# Tuning a helical minibinder against acylphosphatase

The starting design was an 89-residue minibinder that laid its third and fourth helices against acylphosphatase, covering a target helix, the loop leading into it and a strand near the C-terminus. All structures and effects on binding described here were computed, and none were measured.

Target sequence: MTDETLRLTARITGVVQGVGFRYWTARKADELLLKGTVRNSADGSVELVAEGSAADVDSIVKWLHSSRAPGRVENVDFQVSDATGEFDDFRIID

Starting binder sequence: MKKFKTVEEFLEDKEVKKAVKKIIKEELKKAAKSKESFTKVYFNFMDEVGEELNEKYKDKLSEEKIEQAAAIILDENYSYSYNKLEKLR

Binder residues Tyr42, Phe43, Met46, Ala71 and Leu74 surrounded Tyr23 of the target helix. The binder's Ile72 and Asp75 faced the loop and the first turn of that helix, while its Tyr78 and Tyr82 lay along the strand. Each mutant was built from and compared with the template, meaning the best design up to that point.

## Helix 4 along the target's loop and strand

The first mutation, I72A, shortened a binder side chain that rested on target Val19. It was predicted to be strongly deleterious. Alanine still reached Val19, but binder Ala71 lost contact with target Tyr23. A lone methyl group probably filled too little space to keep the helix well seated.

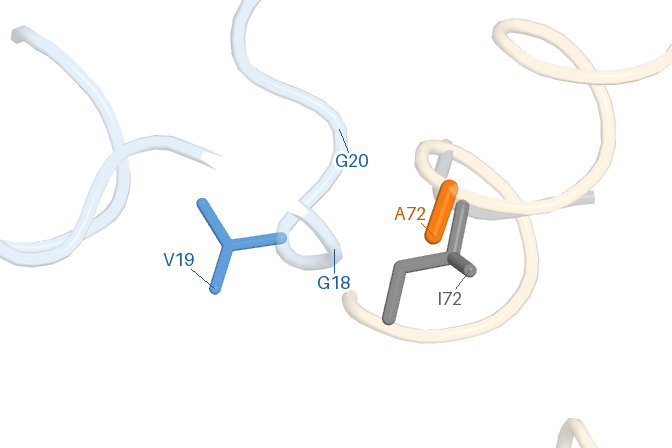
I72A beside target Gly18, Val19 and Gly20, with the old side chain in gray, the new one in orange and target residues in blue. Here and below, any dashes link polar atoms that lie close in one sampled model; the text follows the consensus of the predictions, so the two can differ.

The next mutant combined E67D, I72T, D75L and Y78A. On the target, the original side chains had respectively grazed Trp24, touched Val19, bonded to Arg22 and Tyr23, and leaned on Arg91 and Ile92. The prediction was severely deleterious. No reliable binding arrangement emerged, and the damage could not be assigned to any one mutation.

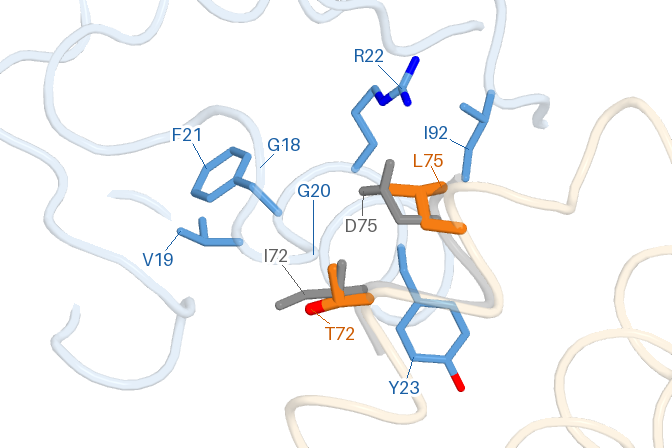
D75L and I72T, with the mutant laid onto the template's pose, near target Val19, Arg22 and Tyr23.

D75G removed just the binder's aspartate side chain, which sat against target Gly20, formed a salt bridge with Arg22 and hydrogen-bonded to the backbone of Arg22 and Tyr23. This was predicted to be highly deleterious. Glycine kept only glancing contact with target Arg22, Tyr23 and Ile92. Backbone NH groups in the first turn of a helix lack their usual partners, so the carboxylate had likely been capping the target helix while also pairing with the arginine.

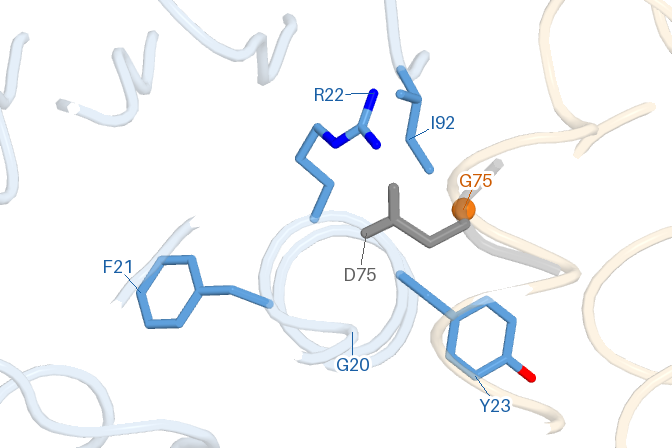
D75G next to target Gly20, Phe21, Arg22, Tyr23 and Ile92.

I72V took a single carbon off the binder's contact with target Val19. It was predicted to be beneficial, and this mutant became the template. Valine kept the same partner, so the contacts alone did not explain the gain. Taken with the alanine result, it suggested a snug site that suited a branched side chain slightly smaller than isoleucine.

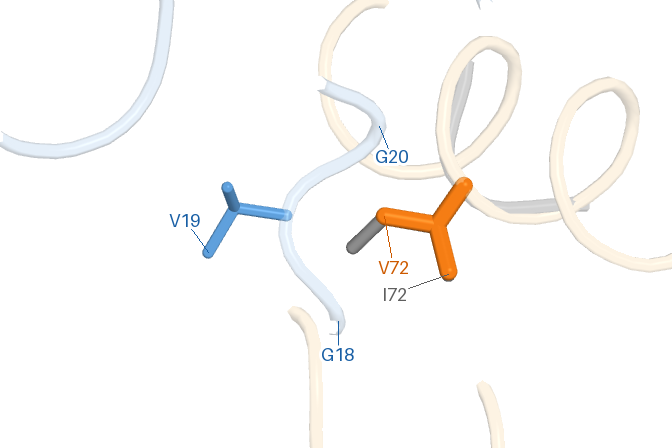
I72V against target Gly18, Val19 and Gly20.

Y78W enlarged the binder ring lying on target Arg91 and Ile92. The predicted effect was neutral, and tyrosine stayed. Tryptophan kept both contacts and reached target Ala26, while binder Asp75 settled against target Tyr23. However, binder Tyr42 and Ala71 lost their contacts with target Ile92 and Tyr23, respectively, so gains and losses may have cancelled.

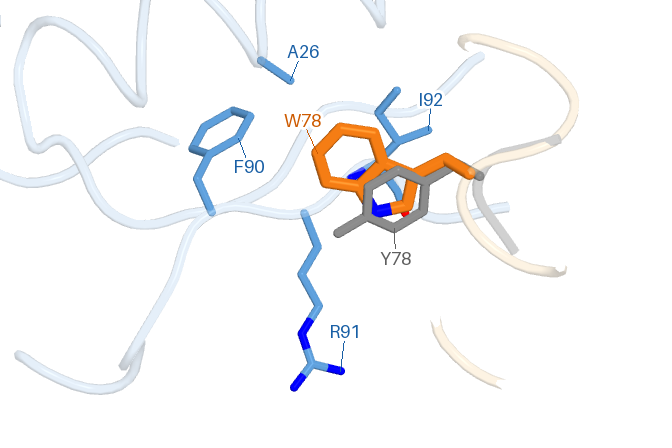
Y78W among target Ala26, Phe90, Arg91 and Ile92.

In this template, binder Asp75 hydrogen-bonded to the backbone of target Phe21, Arg22 and Tyr23 and retained its salt bridge. Replacing it through D75M was predicted to be strongly deleterious. The complex could no longer be modelled with confidence, plausibly because methionine offered neither a negative charge nor good acceptors for those backbone groups.

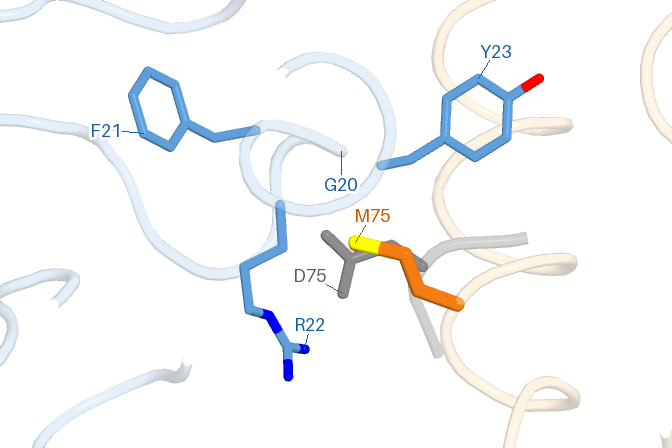
D75M facing target Gly20, Phe21, Arg22 and Tyr23.

F43M, A71Y, D75H and Y82Q came together. Besides the aspartate's bonds, they affected binder Phe43, which lay across target Tyr23, Ala26, Arg27 and Asp30; binder Ala71, tucked against target Tyr23 and Trp24; and binder Tyr82, hydrogen-bonded to target Arg91. A large deleterious effect was predicted, with no dependable placement of the binder. Losing the aspartate could have been enough, although a tyrosine in alanine's space may have added crowding.

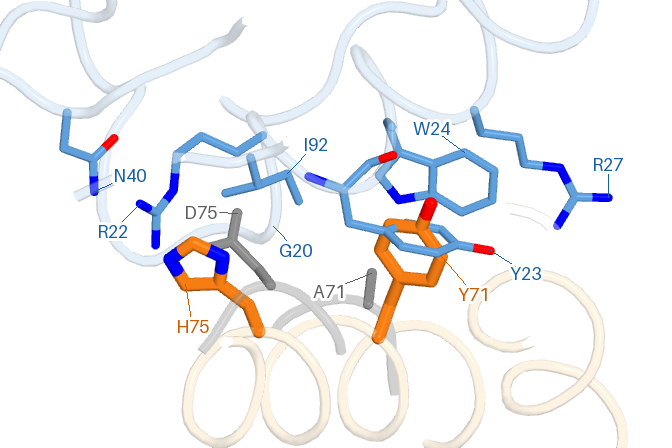
D75H and A71Y, with the mutant superimposed on the template's pose, near target Arg22, Tyr23 and Trp24.

## Helix 3 and the edges of the interface

F45I changed a binder residue that had no consistent contact with the target. The mutation was predicted to be beneficial and joined I72V in the template. Isoleucine did not engage the target either, and binder Met46 lost its contact with target Trp24. Altered packing within the binder might have been responsible, but the interface offered no clear explanation.

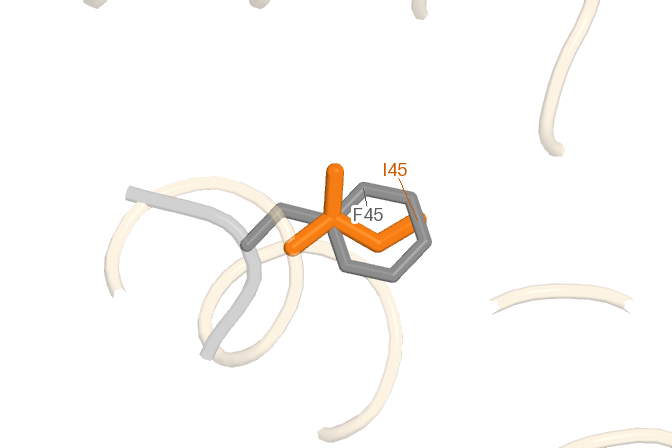
F45I in the binder, with no target residue close enough to be drawn.

Binder Thr39 only brushed target Asp30 and Phe90. Its mutation, T39N, came out neutral in the prediction and was not kept. Asparagine hydrogen-bonded to the Phe90 backbone, and binder Met46 and Asp75 picked up packing against target Trp24 and Tyr23, while binder Tyr42 parted from target Ile92. The new bond may have done little more than replace one to water.

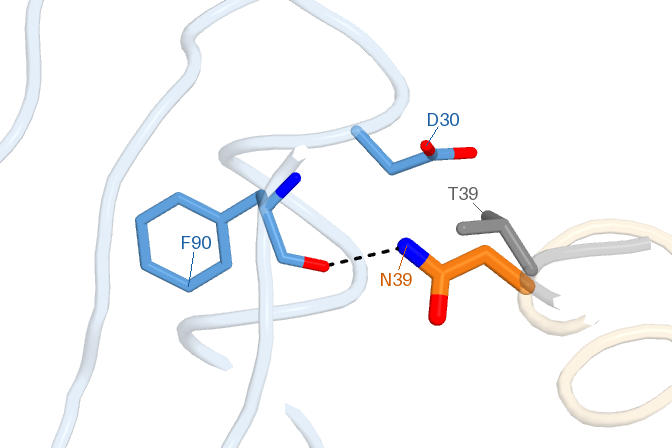
T39N beside target Asp30 and Phe90.

Another mutant carried S37P, F38L, I66V and V72I. Of the binder residues replaced, only Val72 had steadily touched the target, at Val19. The set was predicted to be highly deleterious. Ile72 still met Val19, binder Asp47 gained a salt bridge to target Arg27, and binder Asp75 pressed against target Tyr23, but binder Tyr42 lost both target Tyr23 and Ile92. Undoing I72V probably contributed, and the mutations near the start of helix 3 may have displaced Tyr42.

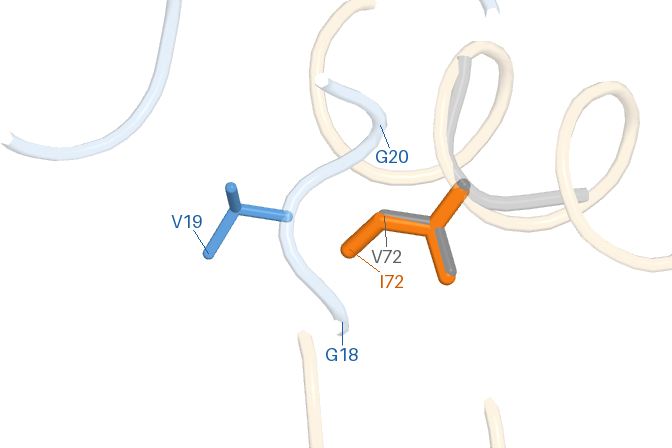
V72I next to target Gly18, Val19 and Gly20.

## Around target Tyr23 and Arg91

A71L, L74E, Y78H and Y82F ran along the binder's helix 4. The first two sites had contacted target Tyr23, with Ala71 also meeting Trp24, and the other two had contacted target Arg91, with Tyr78 also meeting Ile92. Together they were predicted to be severely deleterious. No convincing complex formed in the model, even with binder Asp75 intact. Extra bulk at position 71 and a charge in the nonpolar patch at 74 were plausible causes, though neither was isolated.

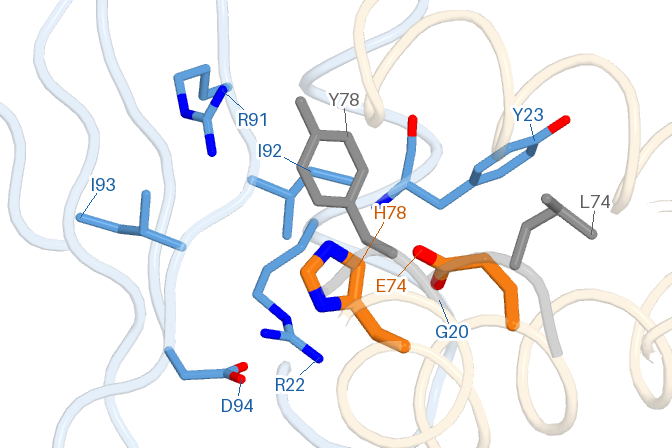
Y78H and L74E near target Arg22, Tyr23, Arg91 and Ile92.

M46G stripped away a binder side chain that lay against target Tyr23. It was predicted to be neutral, leaving the template unchanged. Glycine hardly reached the ring, but binder Asp47 formed a salt bridge with target Arg27. Either the methionine had contributed little or the new charge pair made up for it.

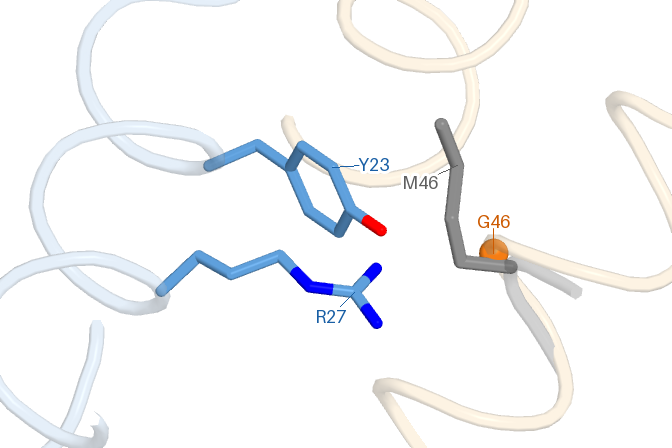
M46G beside target Tyr23 and Arg27.

Binder Leu74 also rested on target Tyr23, and L74V shortened it. Here the predicted effect was strongly deleterious. Valine made no lasting target contact, and binder Asp75 lost its hydrogen bond to the backbone of target Arg22, although the bridge from binder Asp47 to target Arg27 appeared again. Position 74 seemed to need enough reach to meet the ring, perhaps steadying the neighboring aspartate as well.

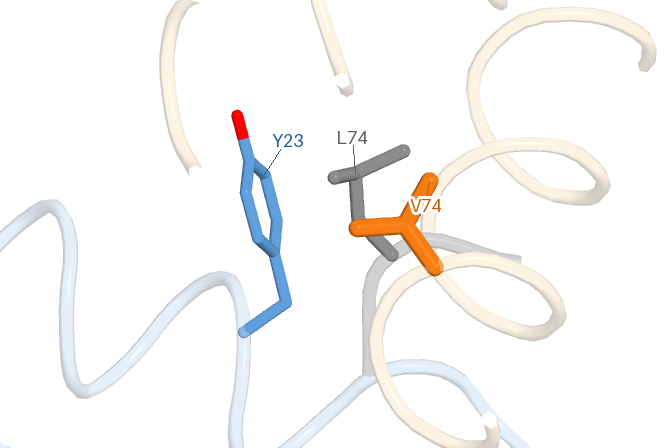
L74V facing target Tyr23.

D75N swapped an amide for the binder carboxylate that paired with target Arg22 and bonded to the backbone of Arg22 and Tyr23. It was predicted to be highly deleterious, and the binder's position became uncertain. Because asparagine has nearly the shape of aspartate, this was the best evidence that the charge and the paired acceptor oxygens mattered.

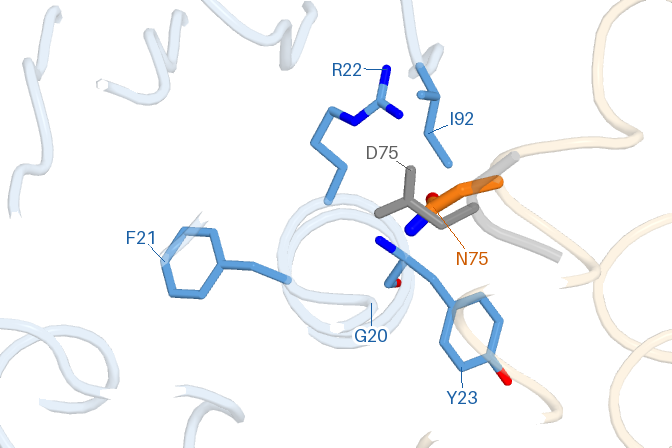
D75N near target Gly20, Phe21, Arg22, Tyr23 and Ile92.

D47Y, V72N, D75Y and Y78W were then combined. On the target, the outgoing residues had respectively skimmed Arg27, touched Val19, capped the helix at Arg22 and Tyr23, and covered Arg91 and Ile92. The computed outcome was severely deleterious, without a trustworthy bound structure. Since Y78W had been neutral on an earlier template, suspicion fell mainly on losing the aspartate, possibly compounded by a polar residue facing Val19.

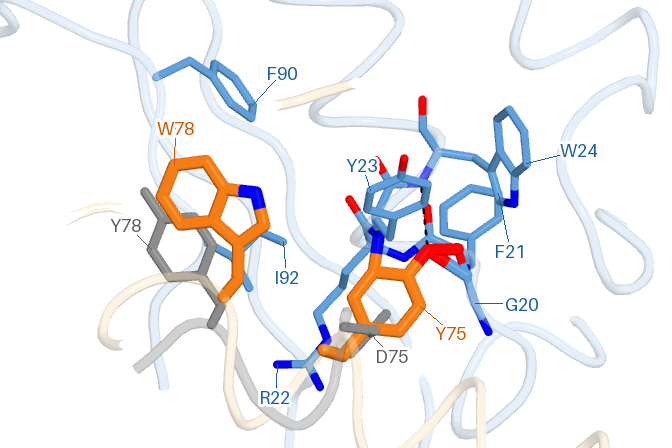
D75Y and Y78W, with the mutant placed in the template's pose, near target Arg22, Tyr23, Phe90 and Ile92.

M46G, L74M, S81L and Y82E made up another mutant. Binder Met46 and Leu74 had both touched target Tyr23, binder Ser81 had no regular target partner, and binder Tyr82 had hydrogen-bonded to target Arg91. The combination was predicted to be beneficial and became the template. Met74 maintained the Tyr23 contact that Gly46 largely gave up, and Glu82 formed a salt bridge with Arg91. Binder Asp47 also paired with target Arg27, while binder Ser79 lost a hydrogen bond to target Asp94. Better charge complementarity with preserved packing was a reasonable explanation, but no single mutation could take the credit.

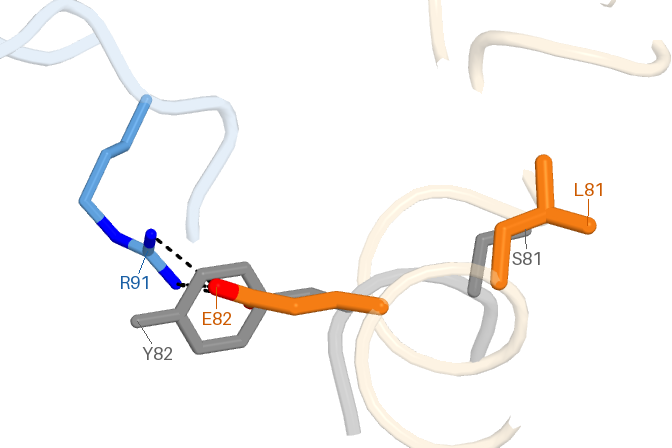
Y82E and S81L beside target Arg91.

## The interface as a whole

That last mutant was the best design overall, carrying F45I, M46G, I72V, L74M, S81L and Y82E. Relative to the start, these mutations were together predicted to be strongly beneficial, and the interface was modelled with confidence.

Final binder sequence: MKKFKTVEEFLEDKEVKKAVKKIIKEELKKAAKSKESFTKVYFNIGDEVGEELNEKYKDKLSEEKIEQAAAVIMDENYSYLENKLEKLR

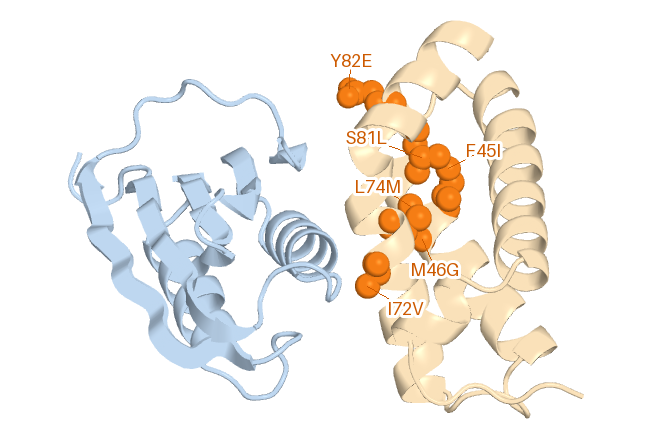
The final complex, with the target in pale blue, the binder in pale orange and side chains that differ from the start as orange spheres.

Above all, the predictions favored an aspartate at binder position 75, where it could cap the target helix and pair with target Arg22. Every mutant that replaced it fared far worse, even with asparagine.

Around target Tyr23, the favored designs kept the binder's aromatic Tyr42 and Phe43 and its small Ala71, though none of these was varied alone. They also had leucine or methionine at 74, where valine appeared too short, whereas the side chain at 46 was dispensable. Against target Val19, valine at binder position 72 was preferred to isoleucine, and alanine was the substitution to avoid.

Toward the edges, the predictions accepted tyrosine or tryptophan at binder position 78, over target Arg91 and Ile92. The best design set acidic residues at 47 and 82 opposite target Arg27 and Arg91, and it benefited from isoleucine at 45, outside the contact surface. An extra salt bridge did not rescue mutants that lost central packing, so the predictions favored adding such pairs only with the helix cap and the main contacts around target Tyr23 in place.